Client: The target is the GNAT family N-acetyltransferase from the Vibrio harveyi group, and the binder is a nanobody; each chain is numbered sequentially from its first residue as shown.
Target sequence: MVFDTRKAESDDYEFLFELKKLAEYEPIKAVFGWDENVQRKIHCDEWADDKPTIIQLDGIRIGSYLVQNHSDHLYFGRFFLLPQCQGMGIGSQVLKSVIQLAREKSE
Starting nanobody: QVQLVESGGGLVQAGDSLRLSCAASGRTGGLKIMGWFRQAPGKERERVASINLRTGVKDYADSVKGRFTISRDNAKRTLYLQMNTLKPEDTAVYYCAAIDELLNSYWGQGTQVTVSS

The two are predicted to dock like this:
Amino acid sequence: MVFDTRKAESDDYEFLFELKKLAEYEPIKAVFGWDENVQRKIHCDEWADDKPTIIQLDGIRIGSYLVQNHSDHLYFGRFFLLPQCQGMGIGSQVLKSVIQLAREKSE
Amino acid sequence: QVQLVESGGGLVQAGDSLRLSCAASGRTGGLKIMGWFRQAPGKERERVASINLRTGVKDYADSVKGRFTISRDNAKRTLYLQMNTLKPEDTAVYYCAAIDELLNSYWGQGTQVTVSS
Repeated sequence: MVFDTRKAESDDYEFLFELKKLAEYEPIKAVFGWDENVQRKIHCDEWADDKPTIIQLDGIRIGSYLVQNHSDHLYFGRFFLLPQCQGMGIGSQVLKSVIQLAREKSE
Repeated sequence: QVQLVESGGGLVQAGDSLRLSCAASGRTGGLKIMGWFRQAPGKERERVASINLRTGVKDYADSVKGRFTISRDNAKRTLYLQMNTLKPEDTAVYYCAAIDELLNSYWGQGTQVTVSS
């Protein structure tokens, strides 16, 4: 499966919130409860801190992830795919590319 | 696997302060949210406070706003709850909880706080 990636832009803000909510709503609700205002505050702060990478399939947004270079490690997180796009090998391809970046950094 | 262990509970008088600690051990680097919950006898467990470990965003139950403060020490992997101006209504078993980036949840065994009038 071939997909494209790009840095998130302002019109991706709401897509990213809804994508995160699809993945996190039930687990967070089950433990901490879901407060929409708190979650939007968190999203706003994450957005201000760093923009994730958008995953696209045939020009359609299907997911996201974040990679950050830190002085002693590579951070990988906020990895989400729409449910209908899971199980297609995309997650494995993203992970392989991140692992390769981590190996290059350790040099 | 993450283990959470609370400490700092005890018997105090109304108006006193206590600081609870929650020591996290194991693979703690993936934790994303931590918080404090409490359960009084015969009542449902309620959220007291939470903190997003990446952004620092905090959230408090209305009943404790202005009196309780959640904080953490990343170096020691310890979550704190500073409880000031304690009331008899604050009497409960206090639990530490966490969710990691894979959305697994973890709970401590709890520590008793008893506030006498």
Everything said here about structure and binding is inferred by computation; none of it has been observed in an experiment.

Client: The first mutation is G35T in CDR1. In the starting model, the binder's G35 only grazes F32 of the target. What does threonine do there?

Consultant: The G35T mutant is a poorer predicted binder, so the starting nanobody remains the working design. The model no longer settles on a dependable pose, so no contacts can be credited to T35. Threonine is bulkier than glycine, and a likely reason is that this spot has little room to spare.

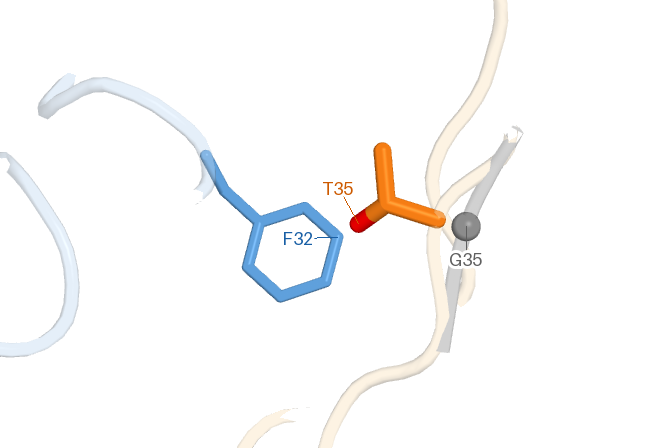
G35T in close-up, with the old side chain in gray, the new one in orange and target residue F32 in blue; the variant is laid onto the earlier pose. Here and below, any dashes link polar atoms that lie close in one sampled model; some don't hold up in repeat predictions, and the text doesn't count them.

Client: Next is E101R in CDR3. The binder's E101 hydrogen-bonds to Y75, on a strand of the target. How does the charge swap rank?

Consultant: It ranks worse, and E101 stays. The calculation gives no reliable placement for R101, and the bond to Y75 can't be counted on. Arginine reverses the charge and is longer, which probably doesn't suit a place where glutamate was already well paired.

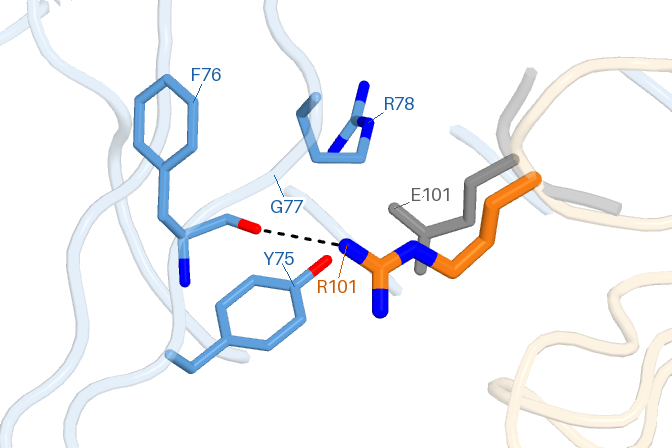
E101R in close-up, with target residues Y75, F76, G77 and R78.

Client: Now I99N, also in CDR3. I99 of the binder sits against I28, V31 and F32, a greasy patch on a target helix. Can asparagine stand in?

Consultant: The modelled interface deteriorates sharply, and the mutation is dropped. N99 has no trustworthy pose. Asparagine is polar, so it likely can't repay what is lost when an oily side chain leaves an oily patch.

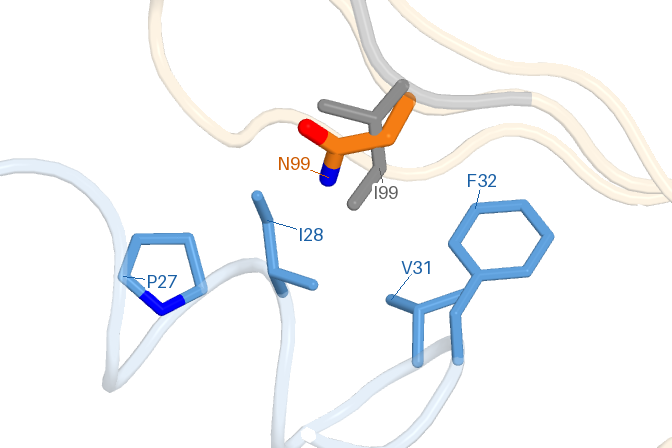
I99N in close-up, laid onto the earlier pose, with target residues P27, I28, V31 and F32.

Client: What about the double mutant A97N+I99D? Both residues are in CDR3. A97 makes only slight contact with V31 and F32, while I99 makes the same contacts as before.

Consultant: This pair is strongly disfavored by the calculation, and the working design is unchanged. Neither new residue can be placed with confidence. A charged aspartate facing I28, V31 and F32 is a plausible culprit, but the two mutations were made together, so A97N may share the blame.

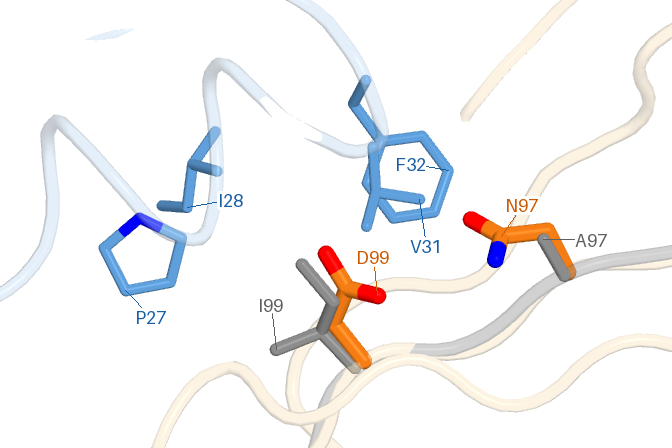
A97N+I99D in close-up, laid onto the earlier pose, with target residues P27, I28, V31 and F32.

Client: Take L103Y, further along CDR3. L103 of the binder rests on E24 and P27 of the target. What changes with tyrosine?

Consultant: Predicted binding is much stronger, and L103Y enters the working design. Y103 still covers E24 and P27 and adds a hydrogen bond to E24. Tyrosine offers both a ring and a polar hydroxyl, which probably suits a site pairing a proline with an acid. The gain comes even though I99 loses its contact with I28 and the framework residue W107 loses V31.

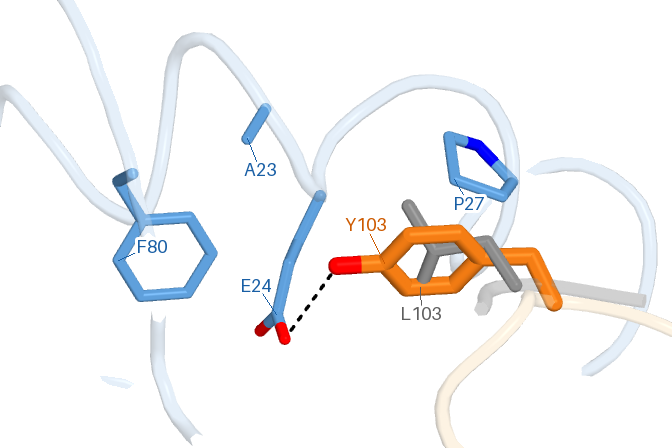
L103Y in close-up, with target residues A23, E24, P27 and F80.

Client: Back to position 99, with I99L. In the working design, I99 now touches V31 and F32. Does leucine, an equally greasy residue, make a difference?

Consultant: It does: the I99L mutant ranks better and becomes the working design. L99 lies against I28 and F32 instead of V31 and F32. The two side chains are equal in size and oiliness, so the benefit presumably comes from leucine's different branching.

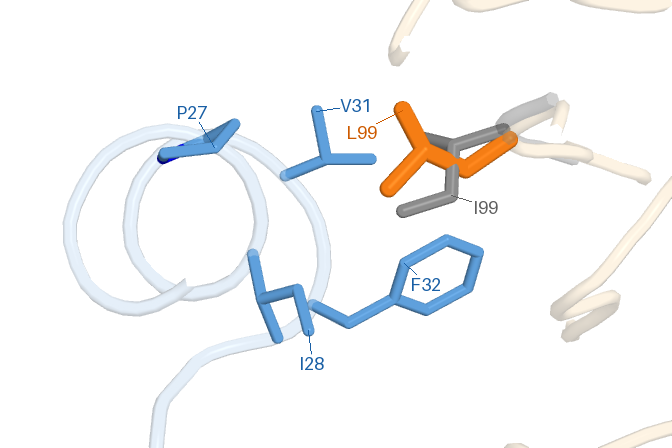
I99L in close-up, with target residues P27, I28, V31 and F32.

Client: Now a pair, I33F+D59M. I33, in CDR1, packs against I28 and F32. D59, in CDR2, leans on V38 but lies near the target's D35, a like charge. What does the calculation say?

Consultant: It says this mutant is a far poorer predicted binder, so both original residues stay. No dependable pose emerges for either replacement. The larger ring at 33 may be too big for its place, but the two mutations were never separated, and the contacts can't say which one does the harm.

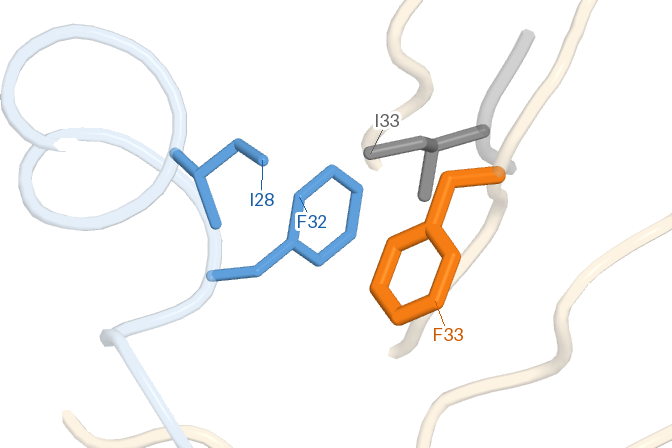
I33F+D59M in close-up at position 33, with target residues I28 and F32.

Client: Y103L puts leucine back at position 103, now alongside L99. Y103 hydrogen-bonds to E24 and packs over E24 and P27. Is the tyrosine still needed?

Consultant: Apparently so. Predicted binding is far weaker with leucine, and Y103 is kept. L103 touches only P27, with both the hydrogen bond and the packing on E24 gone. Since this is a single change, it supports the idea that tyrosine's polar group matters here.

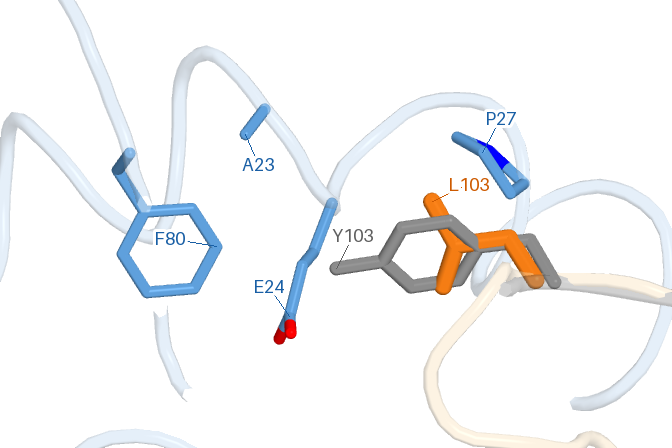
Y103L in close-up, with target residues A23, E24, P27 and F80.

Client: Next is N52Y in CDR2. N52 of the binder touches I42 on a target helix and little else. What would a tyrosine do?

Consultant: The modelled interface improves, and N52Y joins the working design. Y52 keeps its contact with I42 and gains a hydrogen bond to Q39. Tyrosine's larger, aromatic side chain can likely cover the isoleucine while its hydroxyl serves a polar neighbor. R54 also no longer sits close to the like-charged R78.

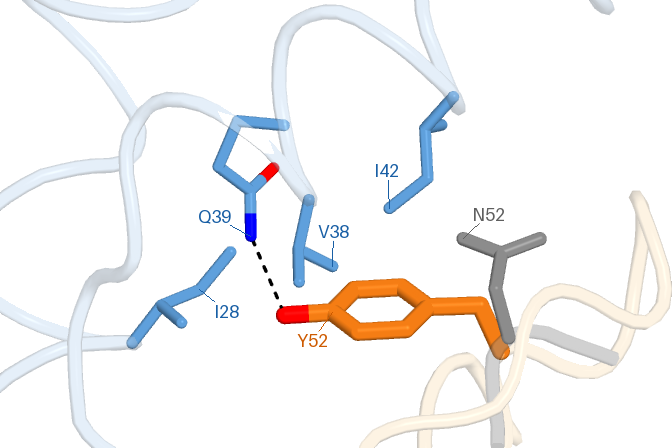
N52Y in close-up, with target residues I28, V38, Q39 and I42.

Client: L99V trims position 99 slightly. L99 currently lies on I28 and F32. Is valine enough?

Consultant: Not according to the predictions: the mutant ranks worse, and L99 stays. V99 touches V31 and F32 but gives up I28. Valine is oily but smaller, so it probably fills less of the patch.

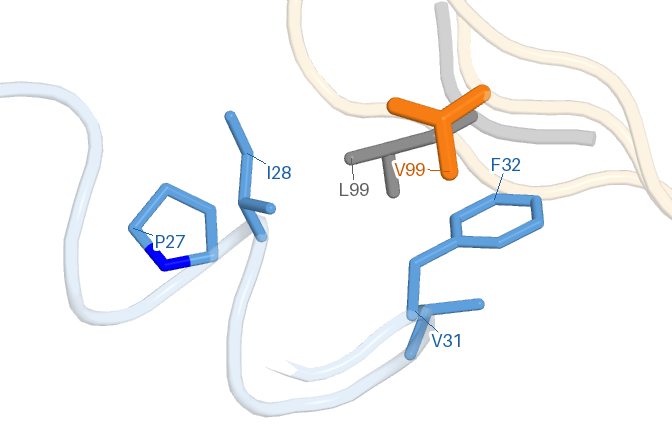
L99V in close-up, with target residues P27, I28, V31 and F32.

Client: How about T55V in CDR2? T55 packs against D45 of the target.

Consultant: There is essentially no change in rank, so T55 is retained. V55 reaches more of the target, touching I42, D45 and E46, and R54 gains a salt bridge with D49 while again coming near R78. An oily valine beside two acids is a mixed match, which may be why the extra contact brings no predicted benefit.

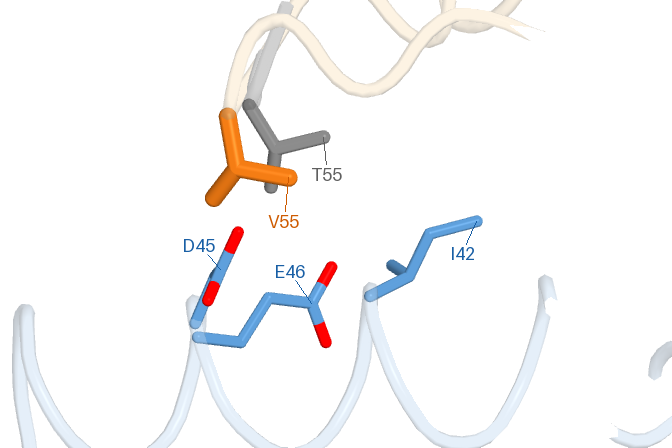
T55V in close-up, with target residues I42, D45 and E46.

Client: L99G removes the side chain at 99 altogether, taking away the packing on I28 and F32. How much does that cost?

Consultant: The mutant is disfavored by the calculation, and leucine remains. G99 just brushes F32, and S50 in CDR2 loses its contact with the same phenylalanine. Glycine has no side chain to cover the greasy patch, the likeliest cause of the loss.

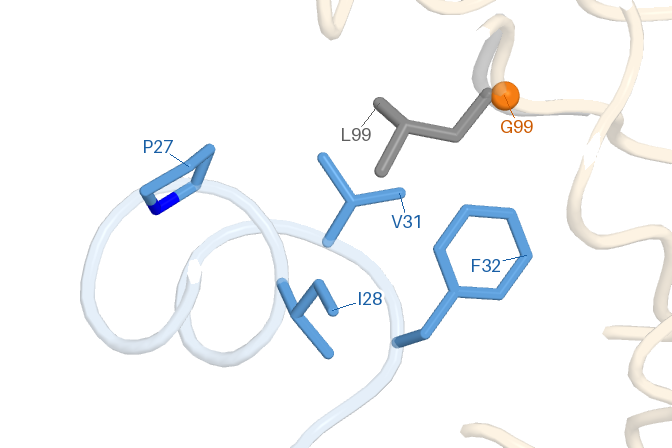
L99G in close-up, with target residues P27, I28, V31 and F32.

Client: R54G does something similar in CDR2. R54 of the binder hydrogen-bonds to Q68 and packs against Y75. Does losing it hurt?

Consultant: Hardly at all; the mutant ranks level with the working design, which keeps R54. G54 makes no lasting contact with the target. Both old contacts look replaceable, perhaps because arginine also has to sit near the positively charged R78.

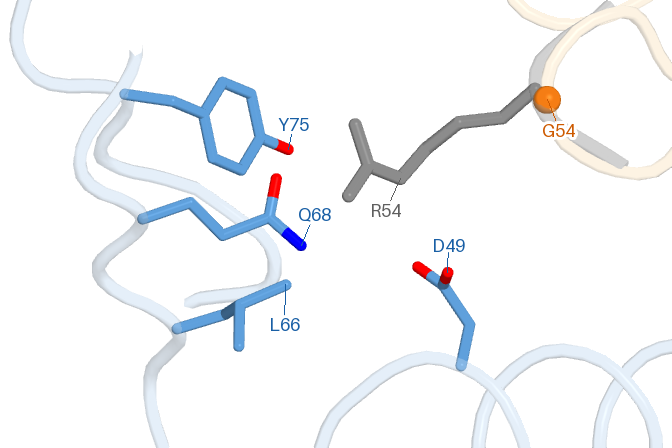
R54G in close-up, with target residues D49, L66, Q68 and Y75.

Client: Y52L tests the new tyrosine at 52, which hydrogen-bonds to Q39 and packs on I42. Would a plain oily residue do?

Consultant: Predicted binding is far weaker, and Y52 stays. The model finds no confident position for L52. Leucine could in principle cover I42, but it can't hydrogen-bond through its side chain, which probably counts at this partly polar site.

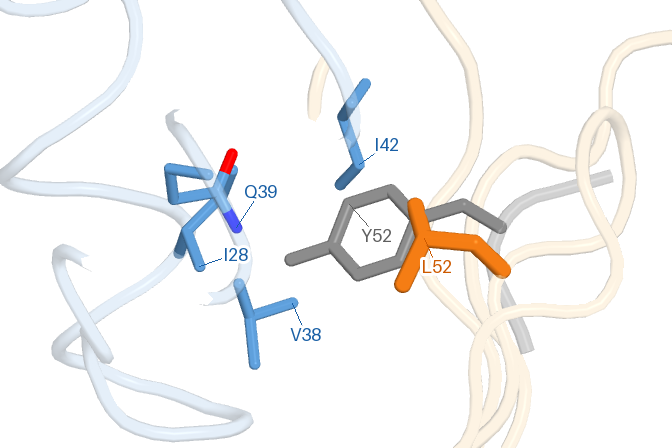
Y52L in close-up, with target residues I28, V38, Q39 and I42.

Client: S50F enlarges a small CDR2 residue that already touches F32. Does a second aromatic ring help?

Consultant: No, the modelled interface becomes much worse, and S50 is kept. F50 still meets F32, but the framework residue R47 loses both its packing on F32 and its hydrogen bond to that residue's backbone. The bulky ring likely displaces a neighbor that was doing useful work.

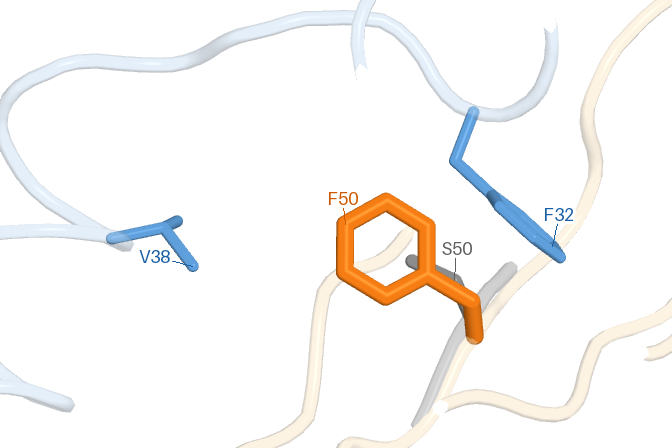
S50F in close-up, with target residues F32 and V38.

Client: Now the double mutant K32L+V57D. K32, in CDR1, forms a salt bridge with E24. V57, in CDR2, packs on K41 and I42. What happens when one charge goes and another arrives?

Consultant: The pair is favored by the calculation and is carried forward. L32 has only slight contact with E24 and R78. D57 forms a salt bridge with K41 and still touches I42, though it lies near the like-charged D45. Y52 exchanges its bond to Q39 for hydrogen bonds to E46 and R78, plus packing on E46. The new opposite-charge pairing with K41 may help, but this result can't divide the credit between the two mutations.

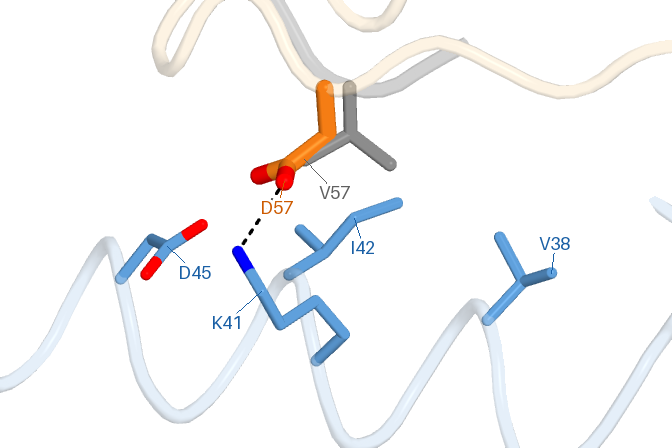
K32L+V57D in close-up at position 57, with target residues V38, K41, I42 and D45.

Client: L32R returns a positive charge to position 32, where L32 barely meets E24 and R78. Is that an improvement?

Consultant: The mutant ranks worse, so L32 stays. R32 does form a salt bridge with E24, but it also sits close to R78, and that repulsion may cancel the benefit. Y52 also loses its contacts with E46 and R78 and goes back to Q39.

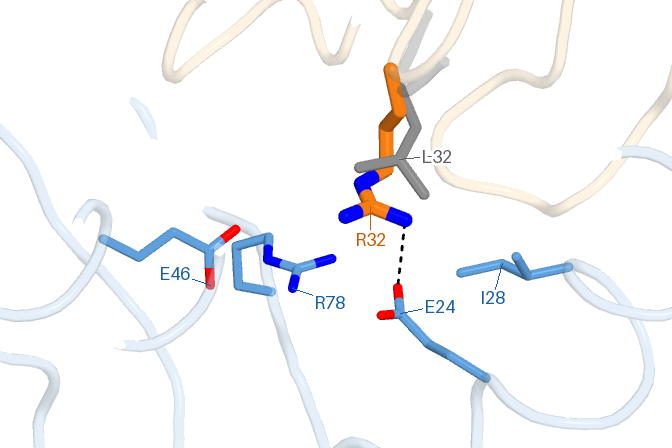
L32R in close-up, with target residues E24, I28, E46 and R78.

Client: And L32Y, which offers a polar aromatic in place of the same leucine?

Consultant: It comes out about even, and L32 is retained. Y32 hydrogen-bonds to and packs against both E24 and R78, while D57 gains packing on D45. Yet Y52 again gives up E46 and R78 for Q39. One set of contacts seems to be traded for another.

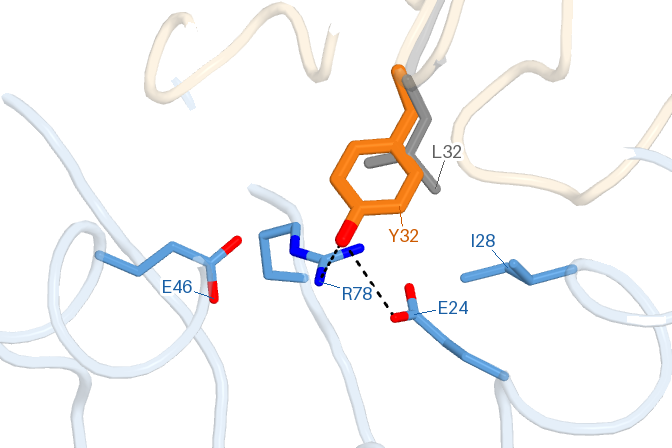
L32Y in close-up, with target residues E24, I28, E46 and R78.

Client: Y52L comes up again, now with L32 and D57 in place. Y52 packs on I42 and E46 and hydrogen-bonds to E46 and R78. Does leucine fare differently in this setting?

Consultant: It is still a poorer predicted binder, though by a smaller margin than before, and Y52 is kept. This time L52 can be placed, but it touches only I42. R54 loses its packing on R78, while D57 gains some on D45. The missing polar contacts are the likely reason.

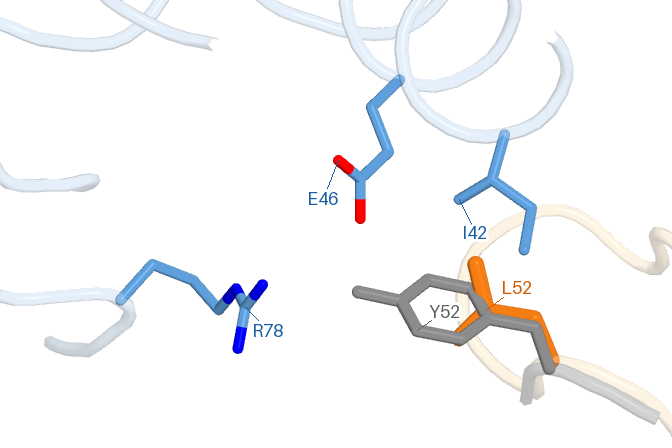
Y52L in close-up, in the design carrying L32 and D57, with target residues I42, E46 and R78.

Client: Which design ranks best overall?

Consultant: The one carrying K32L+N52Y+V57D+I99L+L103Y, whose predicted binding is far stronger than the starting nanobody's.
Best-ranked nanobody: QVQLVESGGGLVQAGDSLRLSCAASGRTGGLLIMGWFRQAPGKERERVASIYLRTGDKDYADSVKGRFTISRDNAKRTLYLQMNTLKPEDTAVYYCAALDELYNSYWGQGTQVTVSS

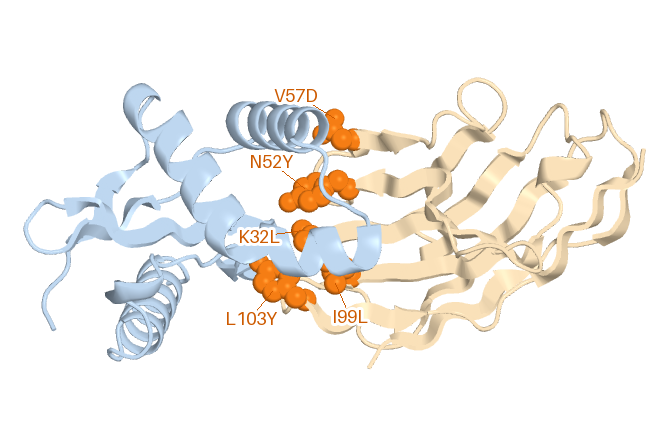
The whole modelled complex, with the target in pale blue, the binder in pale orange and the side chains that differ from the start as orange spheres.

Client: So what does this target want from a binder?

Consultant: The predictions favor an oily center with polar, aromatic residues around it. At 99, leucine suits the I28 and F32 patch best; valine and glycine rank lower, asparagine far lower, and aspartate did badly in a pair. I33 and F37 add to this oily contact. At 103, tyrosine beats leucine in both comparisons, covering P27 while bonding to E24. At 52, tyrosine beats asparagine and leucine by combining contact with I42 and hydrogen bonds to polar neighbors.

Keep E101 for Y75, and keep 50 small so that R47 can hold F32. At 32, leucine and tyrosine rank alike while arginine falls behind, so avoid a positive charge near R78. Aspartate at 57 is promising opposite K41, but it was only tried together with K32L. Positions 54 and 55 tolerate the changes tried. Avoid polar or shrunken residues at 99, and added bulk at 35 or 50.